A leucine on a β-strand of the target lay at the center of the binding site, with hydrophobic side chains from the binder gathered around it. The target was small ribosomal subunit protein bS6 from an Omnitrophica bacterium, and the binder was a nanobody. All structures and binding effects described here were model predictions, and experiments might show something different.

Target sequence: MNNYEAIFIIKSDKEENIEKAINQITKNVTDNKGKVLKTEKWGNKRLAYPIKKHKEGAYIKLNFSLDPLQVVKLDKACKLISGILRALIIKK

Starting nanobody: QVQLVETGGGLVQAGGSLRLSCATSGFIFMMVELGWYRQAPGKERELVASIDDDGYPDYADSVKGRFTISRDNAKNTISLEMNSLKPDDTAVYYCNIIMGPMDEPFNWGQGTQVTVSS

The predicted pose of the binder on its target:
Amino acid sequence: MNNYEAIFIIKSDKEENIEKAINQITKNVTDNKGKVLKTEKWGNKRLAYPIKKHKEGAYIKLNFSLDPLQVVKLDKACKLISGILRALIIKK
Amino acid sequence: QVQLVETGGGLVQAGGSLRLSCATSGFIFMMVELGWYRQAPGKERELVASIDDDGYPDYADSVKGRFTISRDNAKNTISLEMNSLKPDDTAVYYCNIIMGPMDEPFNWGQGTQVTVSS
Repeated sequence: MNNYEAIFIIKSDKEENIEKAINQITKNVTDNKGKVLKTEKWGNKRLAYPIKKHKEGAYIKLNFSLDPLQVVKLDKACKLISGILRALIIKK
Repeated sequence: QVQLVETGGGLVQAGGSLRLSCATSGFIFMMVELGWYRQAPGKERELVASIDDDGYPDYADSVKGRFTISRDNAKNTISLEMNSLKPDDTAVYYCNIIMGPMDEPFNWGQGTQVTVSS
């Protein structure tokens, strides 16, 4: 089990889409035997460049633990979430 | 720790070619966009090419048709193939993760110098 910090940029068109994406990310972590340690909502921020025609995005920081062998599976599962514009996972 | 290391710069004559490489570590290639920036003496650092997680590139007008960005997710690298180089391309070239407009990119590396002589 390793600790990770992830930053997600989520489509901010509707608040319900933000919560849906957070719930899907959390489920993907737990489905891969991980544990979400902390979720921080940083609010909407204007993007220097539009991402997929979006000029703003909701920033979410997630701290979680996961077996490093499962990180590829988490990555693949999160790519199926249409609400995620960008994601970065950093090893802690 | 997030690290980005640029290599491949050098001195070339106008019309020449160079290939830059950026080795990355400390993060997982999930849904990141990466880019090449350059900074000429007395000028601001500018984004010249970017590549998203699906591999779709984008280019500044000044380099379109001459530069090609690529990514290799197996090696955690991005590259910049630079052809038909001009003296105006002379700069220190940097790579970085593109995560948002109002945040600074992660710590800049030392960059790699490209010098194009006439």

Residues were numbered sequentially along each chain, without an antibody numbering scheme. The central leucine, target L88, was covered by binder F27, V32, M99 and F106. In the binder's CDR1 loop, I28 and M31 formed backbone hydrogen bonds with target I89 and A87, respectively, and E33 made a salt bridge with target R86. The CDR3 loop reached across to target residues 46 to 48. This nanobody was the first incumbent, the best design so far, on which substitutions were tried.

## Design 1: position 100

The first substitution was G to Q at position 100 in CDR3, where glycine only grazed target Y59. It was computed to be neutral and was not kept. Glutamine lay against target L47, A48 and Y49, with hydrogen bonds to the A48 and Y49 backbone and to Y59. However, binder M30 lost contact with target C78, A87 and I89, which may have offset the gain.

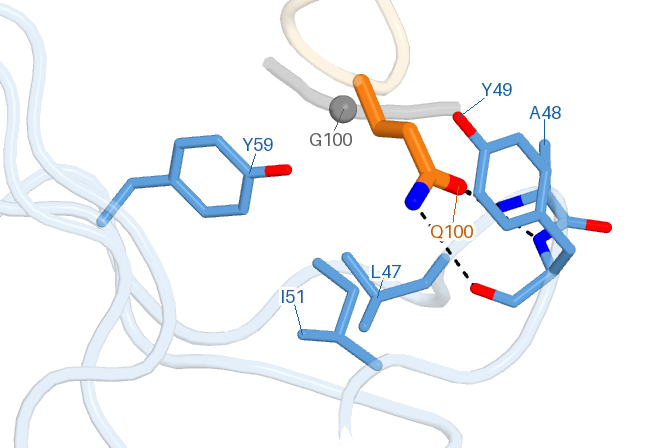
G (gray) to Q (orange) at position 100, with target L47, A48, Y49 and Y59 in blue. Each close-up shows one of several predicted models, with close polar atoms joined by dashes; the text follows the consensus of the predictions, so the two can differ.

## Design 2: position 52

In CDR2, D to V at position 52 replaced an aspartate at the fringe of target R86. Predicted binding was about the same, and the incumbent stayed. Valine was equally peripheral, while binder D53 gained a salt bridge with target K79. The charge at position 52 appeared dispensable.

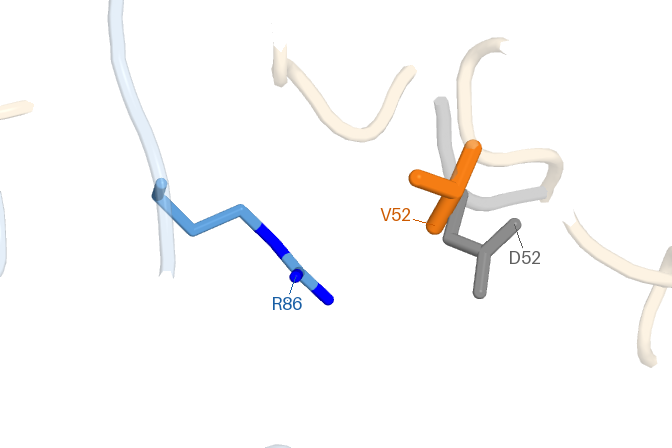
D to V at position 52, beside target R86.

## Design 3: position 100

G to F at position 100 put an aromatic ring in place of the glycine near target Y59. The computed effect was neutral, so glycine remained. The ring met target I7 and L88, but binder M30 lost the same contacts as in design 1, suggesting another trade between the loops.

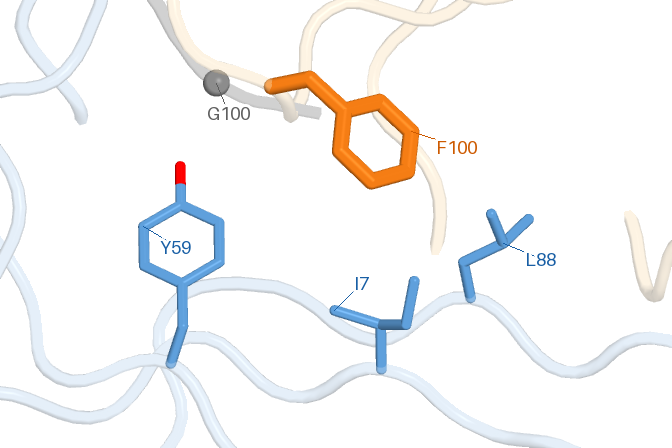
G to F at position 100, with target I7, Y59 and L88.

## Design 4: positions 97, 100 and 103

This design combined I to V at position 97, G to S at position 100 and D to Q at position 103. The isoleucine had brushed target L88 and the glycine target Y59, while the aspartate had no lasting partner. The combination was computed to be neutral and was set aside. V97 made no persistent contact, and S100 and Q103 only skimmed the target, so little seemed to be gained or lost.

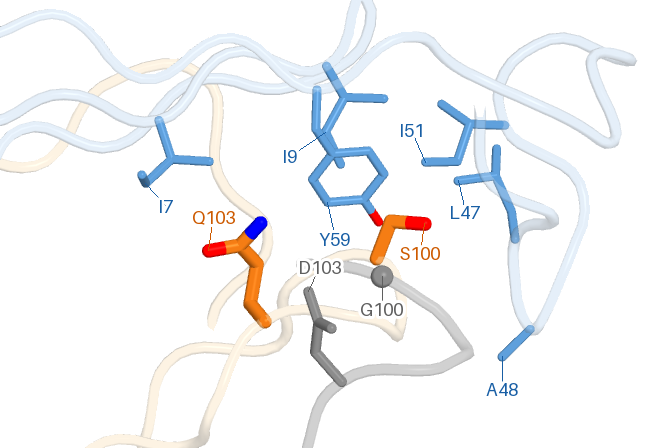
G to S at position 100 and D to Q at position 103, with target I7, I9, I51 and Y59.

## Design 5: positions 99, 100 and 101

M to V at position 99, G to L at position 100 and P to M at position 101 were made together. The methionine had rested on target I7, I9 and L88, the glycine near target Y59, and the proline on target R46, L47 and A48. The design was computed to be unfavorable and was dropped. No reliable binding arrangement emerged, so contacts could not explain the result.

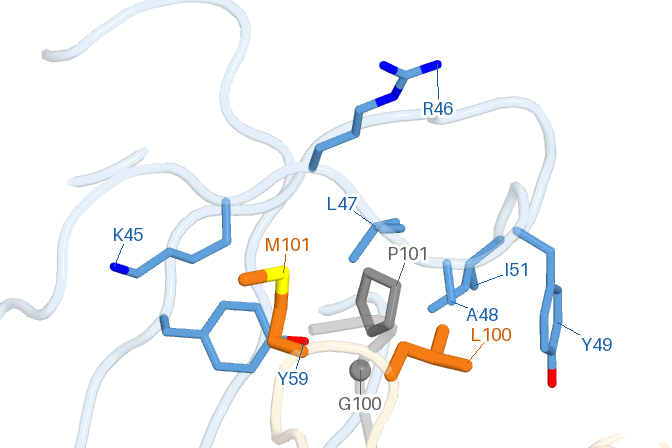
G to L at position 100 and P to M at position 101, with target R46, L47, A48 and Y59.

## Design 6: position 28

I to L at position 28 altered a CDR1 residue that touched target V71 and I89 and bonded to the I89 backbone. The prediction showed no real change, and isoleucine stayed. Leucine preserved those interactions and also reached target D75. Despite some shifts elsewhere, the two isomers seemed interchangeable.

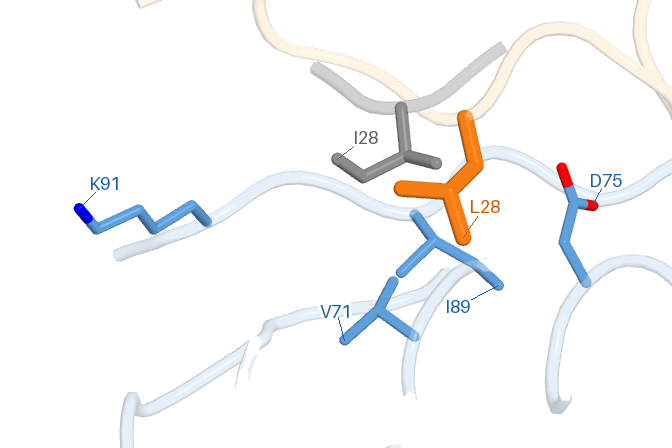
I to L at position 28, with target V71, D75 and I89.

## Design 7: position 28

I to T at position 28 replaced the same isoleucine, lying against target V71 and I89, with a smaller, polar residue. This was computed to be favorable, and the design became the incumbent. Threonine contacted target D75 and I89, retained the backbone pairing, and added a side-chain hydrogen bond to the I89 backbone. Binder M30 also gained a backbone hydrogen bond to target D75. Because leucine had produced similar packing shifts without benefit, the hydroxyl was the likely advantage: an exposed strand edge offers polar groups that a hydrocarbon cannot satisfy.

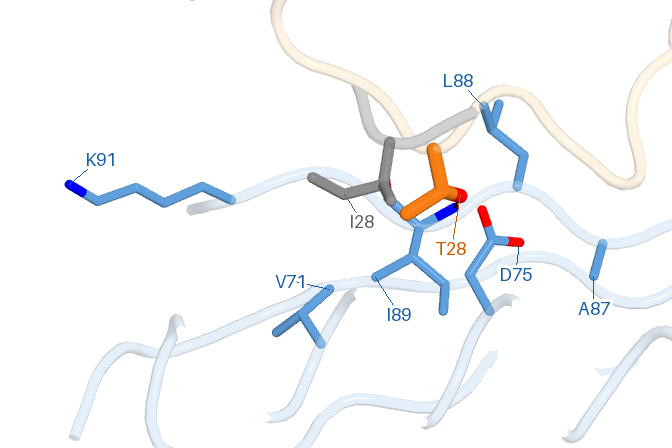
I to T at position 28, with target V71, D75, L88 and I89.

## Design 8: position 101

In the new incumbent, binder P101 lay against target L47 and Y59. P to S at position 101 was computed to be neutral and was not adopted. Serine held on to target L47 and hydrogen-bonded to Y59, perhaps just compensating for the loss of proline's rigidity.

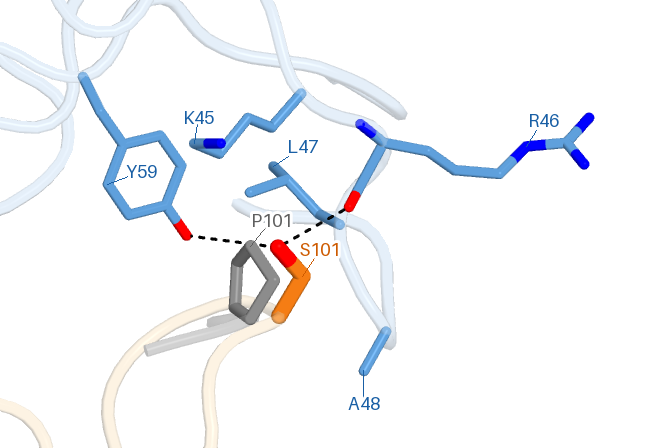
P to S at position 101, with target L47 and Y59.

## Design 9: positions 27, 31 and 106

F to P at position 27 was combined with M to E at position 31 and F to Y at position 106. Both phenylalanines had covered target L88, the second also reaching I90, and the methionine had nestled among target C78, K79, I84 and A87. Computed to be strongly unfavorable, the design was discarded, and its placement on the target was uncertain. Burying a carboxylate or constraining CDR1 with proline could each have been costly, but the effects were not separated.

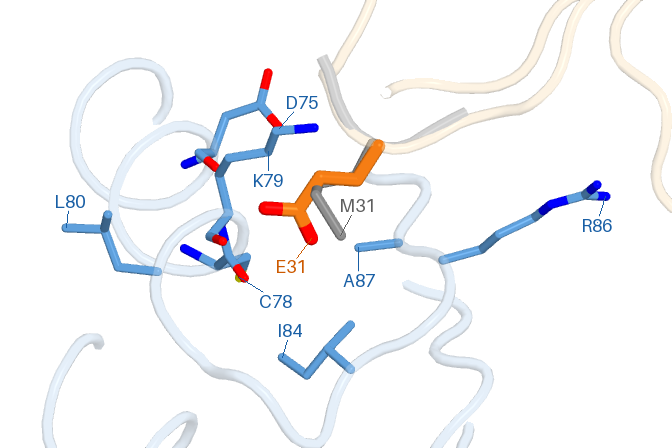
M to E at position 31, superimposed on the incumbent's pose, with target C78, K79, I84 and A87.

## Design 10: position 103

D to P at position 103 changed a residue with no stable hold on the target. The result was computed to be neutral, leaving the incumbent in place. Proline found no partner either, consistent with a tolerant position outside the interface.

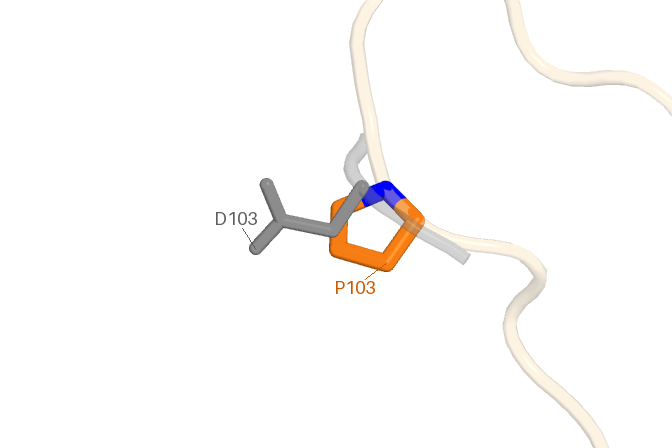
D to P at position 103, with no target residue near enough to draw.

## Design 11: positions 99, 101 and 105

Next came M to L at position 99, P to S at position 101 and P to R at position 105. Binder M99 had touched target I7 and L88, binder P101 had touched target L47 and Y59, and P105 had no regular partner. The set was computed to be favorable, and all three substitutions were carried forward.

The leucine only brushed target L88, the serine hydrogen-bonded to target Y59 and the R46 backbone, and the arginine had no consistent contact. The backbone of binder F29 gained a hydrogen bond to target D75. Removing two prolines may have let the binder settle differently, although no single substitution could be credited.

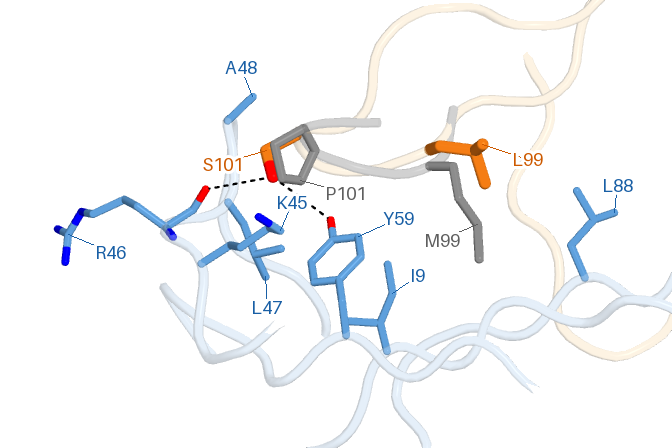
M to L at position 99 and P to S at position 101, with target R46, Y59 and L88.

## Design 12: position 30

M to L at position 30 changed a residue that leaned on target D75 and bonded to it through the binder's backbone. The substitution was computed to be favorable and entered the incumbent. Leucine kept both interactions and added contact with target K76. Its branched, less flexible side chain probably fitted this helix surface at a smaller cost in ordering.

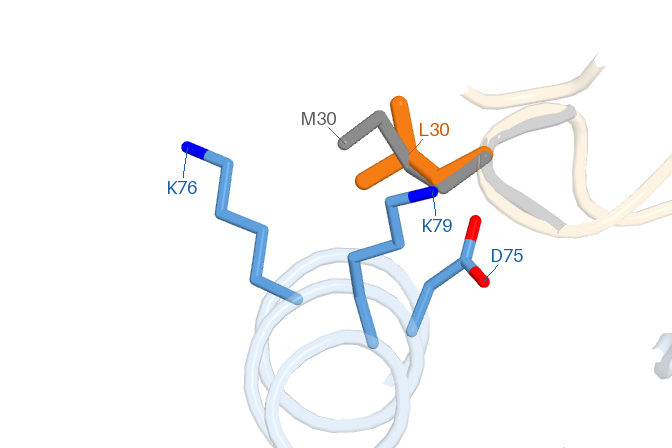
M to L at position 30, with target D75, K76 and K79.

## Design 13: position 53

Binder D53 now formed salt bridges with target K52, K79 and R86, plus a backbone hydrogen bond to K79. D to A at position 53 was computed to be unfavorable, so aspartate was retained. Alanine made only glancing contact with target K79 and R86. This basic patch apparently needed a negative partner here.

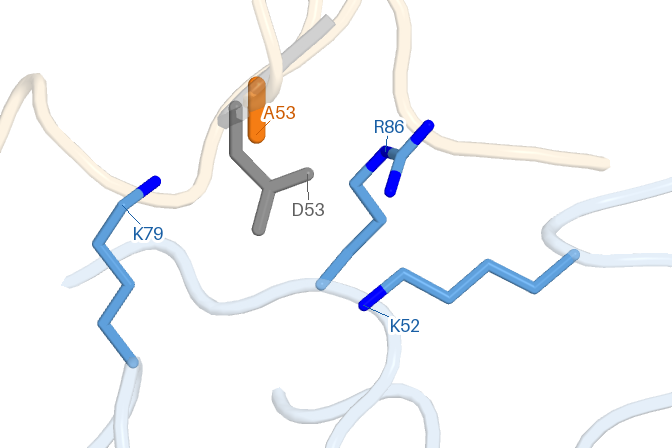
D to A at position 53, with target K52, K79 and R86.

## Design 14: position 106

F to Y at position 106 added a hydroxyl to the ring covering target L88 and I90. The computed outcome was neutral, and phenylalanine stayed. Tyrosine covered the same residues, although a salt bridge that binder R105 had by now formed with target E5 disappeared. This tolerance suggested that design 9 had suffered mainly from its CDR1 substitutions.

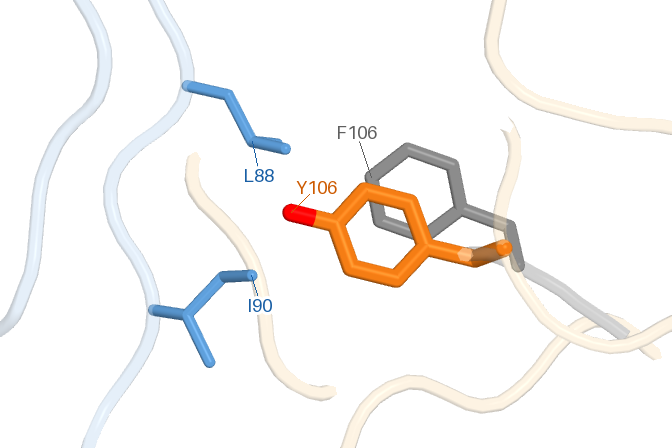
F to Y at position 106, with target L88 and I90.

## Design 15: position 29

F to N at position 29 replaced a residue whose backbone bonded to target D75. It was computed to be neutral and was not kept. Asparagine scarcely reached target D75, and binder D54 lost a salt bridge with target K52. Possibly in compensation, binder L30 gained a backbone hydrogen bond to target K79, and binder I97 met target L88.

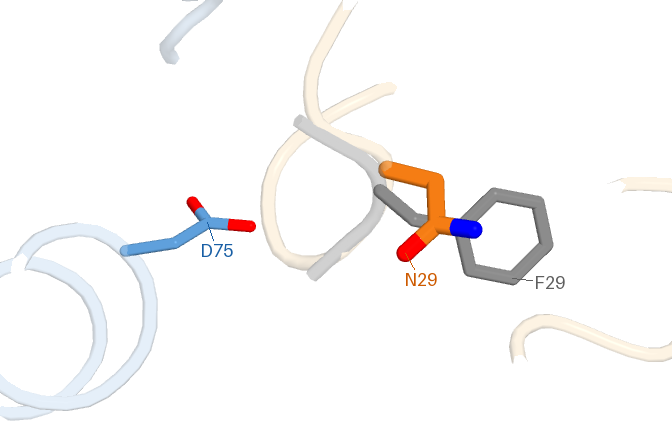
F to N at position 29, beside target D75.

## Design 16: position 29

The same phenylalanine beside target D75 underwent another substitution, F to D at position 29. This one was computed to be unfavorable and was rejected. The new carboxylate sat close to that of target D75. Since the changes elsewhere matched those seen with the similarly sized, uncharged asparagine, repulsion was the likely cause.

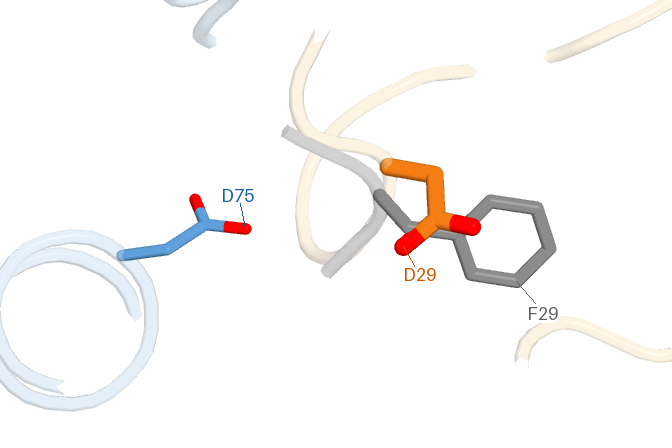
F to D at position 29, beside target D75.

## Design 17: positions 29, 31 and 52

This design joined F to K at position 29, M to E at position 31 and D to S at position 52. On the target, the old residues had respectively bonded to D75, filled the space among C78, K79, I84 and A87, and grazed R86. The outcome was computed to be strongly unfavorable, and the incumbent stood. No dependable complex was predicted. Glutamate at position 31, shared with design 9, was a plausible cause but was never tested alone.

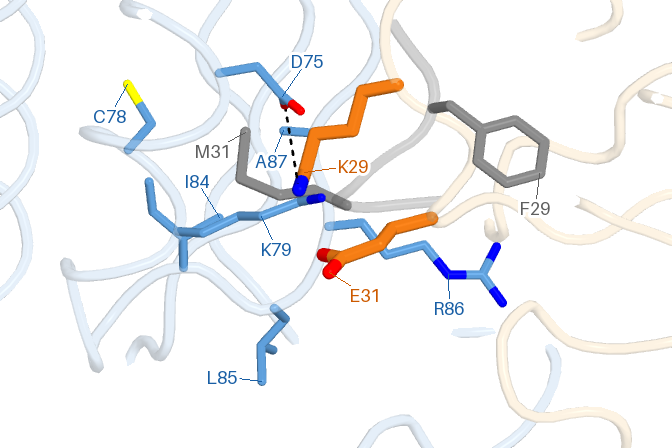
F to K at position 29 and M to E at position 31, with target D75, C78, K79 and I84.

## Design 18: position 52

D to G at position 52 removed the side chain bordering target R86. The substitution was computed to be unfavorable and was dropped. Glycine still grazed that arginine, but binder D54 lost its salt bridges with target K52 and K79, and binder F29 lost its bond to target D75. Valine had been tolerated in an earlier background, so added flexibility seemed a better explanation than lost charge.

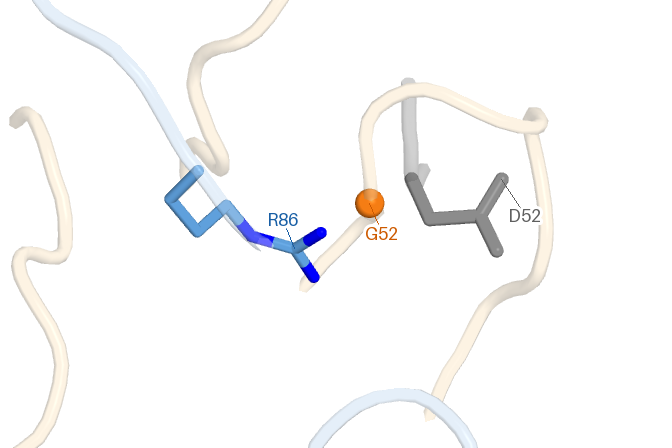
D to G at position 52, beside target R86.

## Design 19: positions 28, 98 and 100

T to Y at position 28 accompanied I to V at position 98 and G to L at position 100. On the target, the threonine had touched D75 and bonded to I89, the isoleucine had rested on Y49, and the glycine had skimmed Y49 and Y59. Together they were computed to be strongly unfavorable, and none was kept.

Tyrosine contacted target Y4, V71 and I89 and preserved the backbone pairing, but lacked threonine's side-chain bond. Valine lost hold of target Y49, while leucine met target I9 and Y59. Binder D53 also lost its bridge to target K52, and binder R105 approached the like-charged target K61. Any of these changes may have contributed.

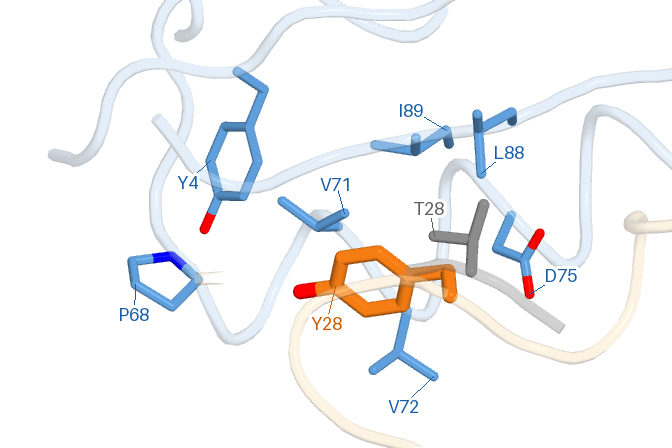
T to Y at position 28, with target Y4, V71, D75 and I89.

## The resulting nanobody

Design 12 was the best overall. It carried I to T at position 28, M to L at positions 30 and 99, P to S at position 101 and P to R at position 105. Its binding was computed to be far more favorable than that of the starting nanobody, with moderate confidence in the modelled interface.

Final sequence: QVQLVETGGGLVQAGGSLRLSCATSGFTFLMVELGWYRQAPGKERELVASIDDDGYPDYADSVKGRFTISRDNAKNTISLEMNSLKPDDTAVYYCNIILGSMDERFNWGQGTQVTVSS

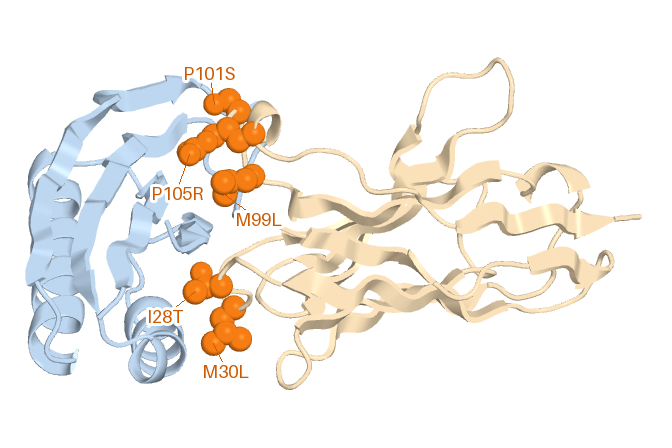
The final complex, with the target in pale blue, the binder in pale orange and the substituted side chains as orange spheres.

The predictions favored a binder whose CDR1 backbone paired with the target strand at A87 and I89. Within that loop they favored threonine's small hydroxyl-bearing side chain at position 28 and leucine against the helix at 30, with methionine retained in the largely nonpolar pocket at 31. Hydrophobic binder residues V2, F27, V32, L99 and F106 covered target L88 and I90, and either phenylalanine or tyrosine served at 106. Further along CDR3, I98 lay on target Y49 and M102 on target I7, W42 and Y59, while S101 bonded to target Y59 and R105 paired with target E5. Acidic binder residues E33, D53 and D54 complemented the target's basic patch of K52, K79 and R86.

The predictions argued against an acid at binder position 29, glycine at 52 and loss of the carboxylate at 53. Less directly, because they appeared only in combinations, glutamate at 31, proline at 27 and a bulky ring at 28 were also suspect. Larger side chains at position 100 added contacts without improving predicted binding.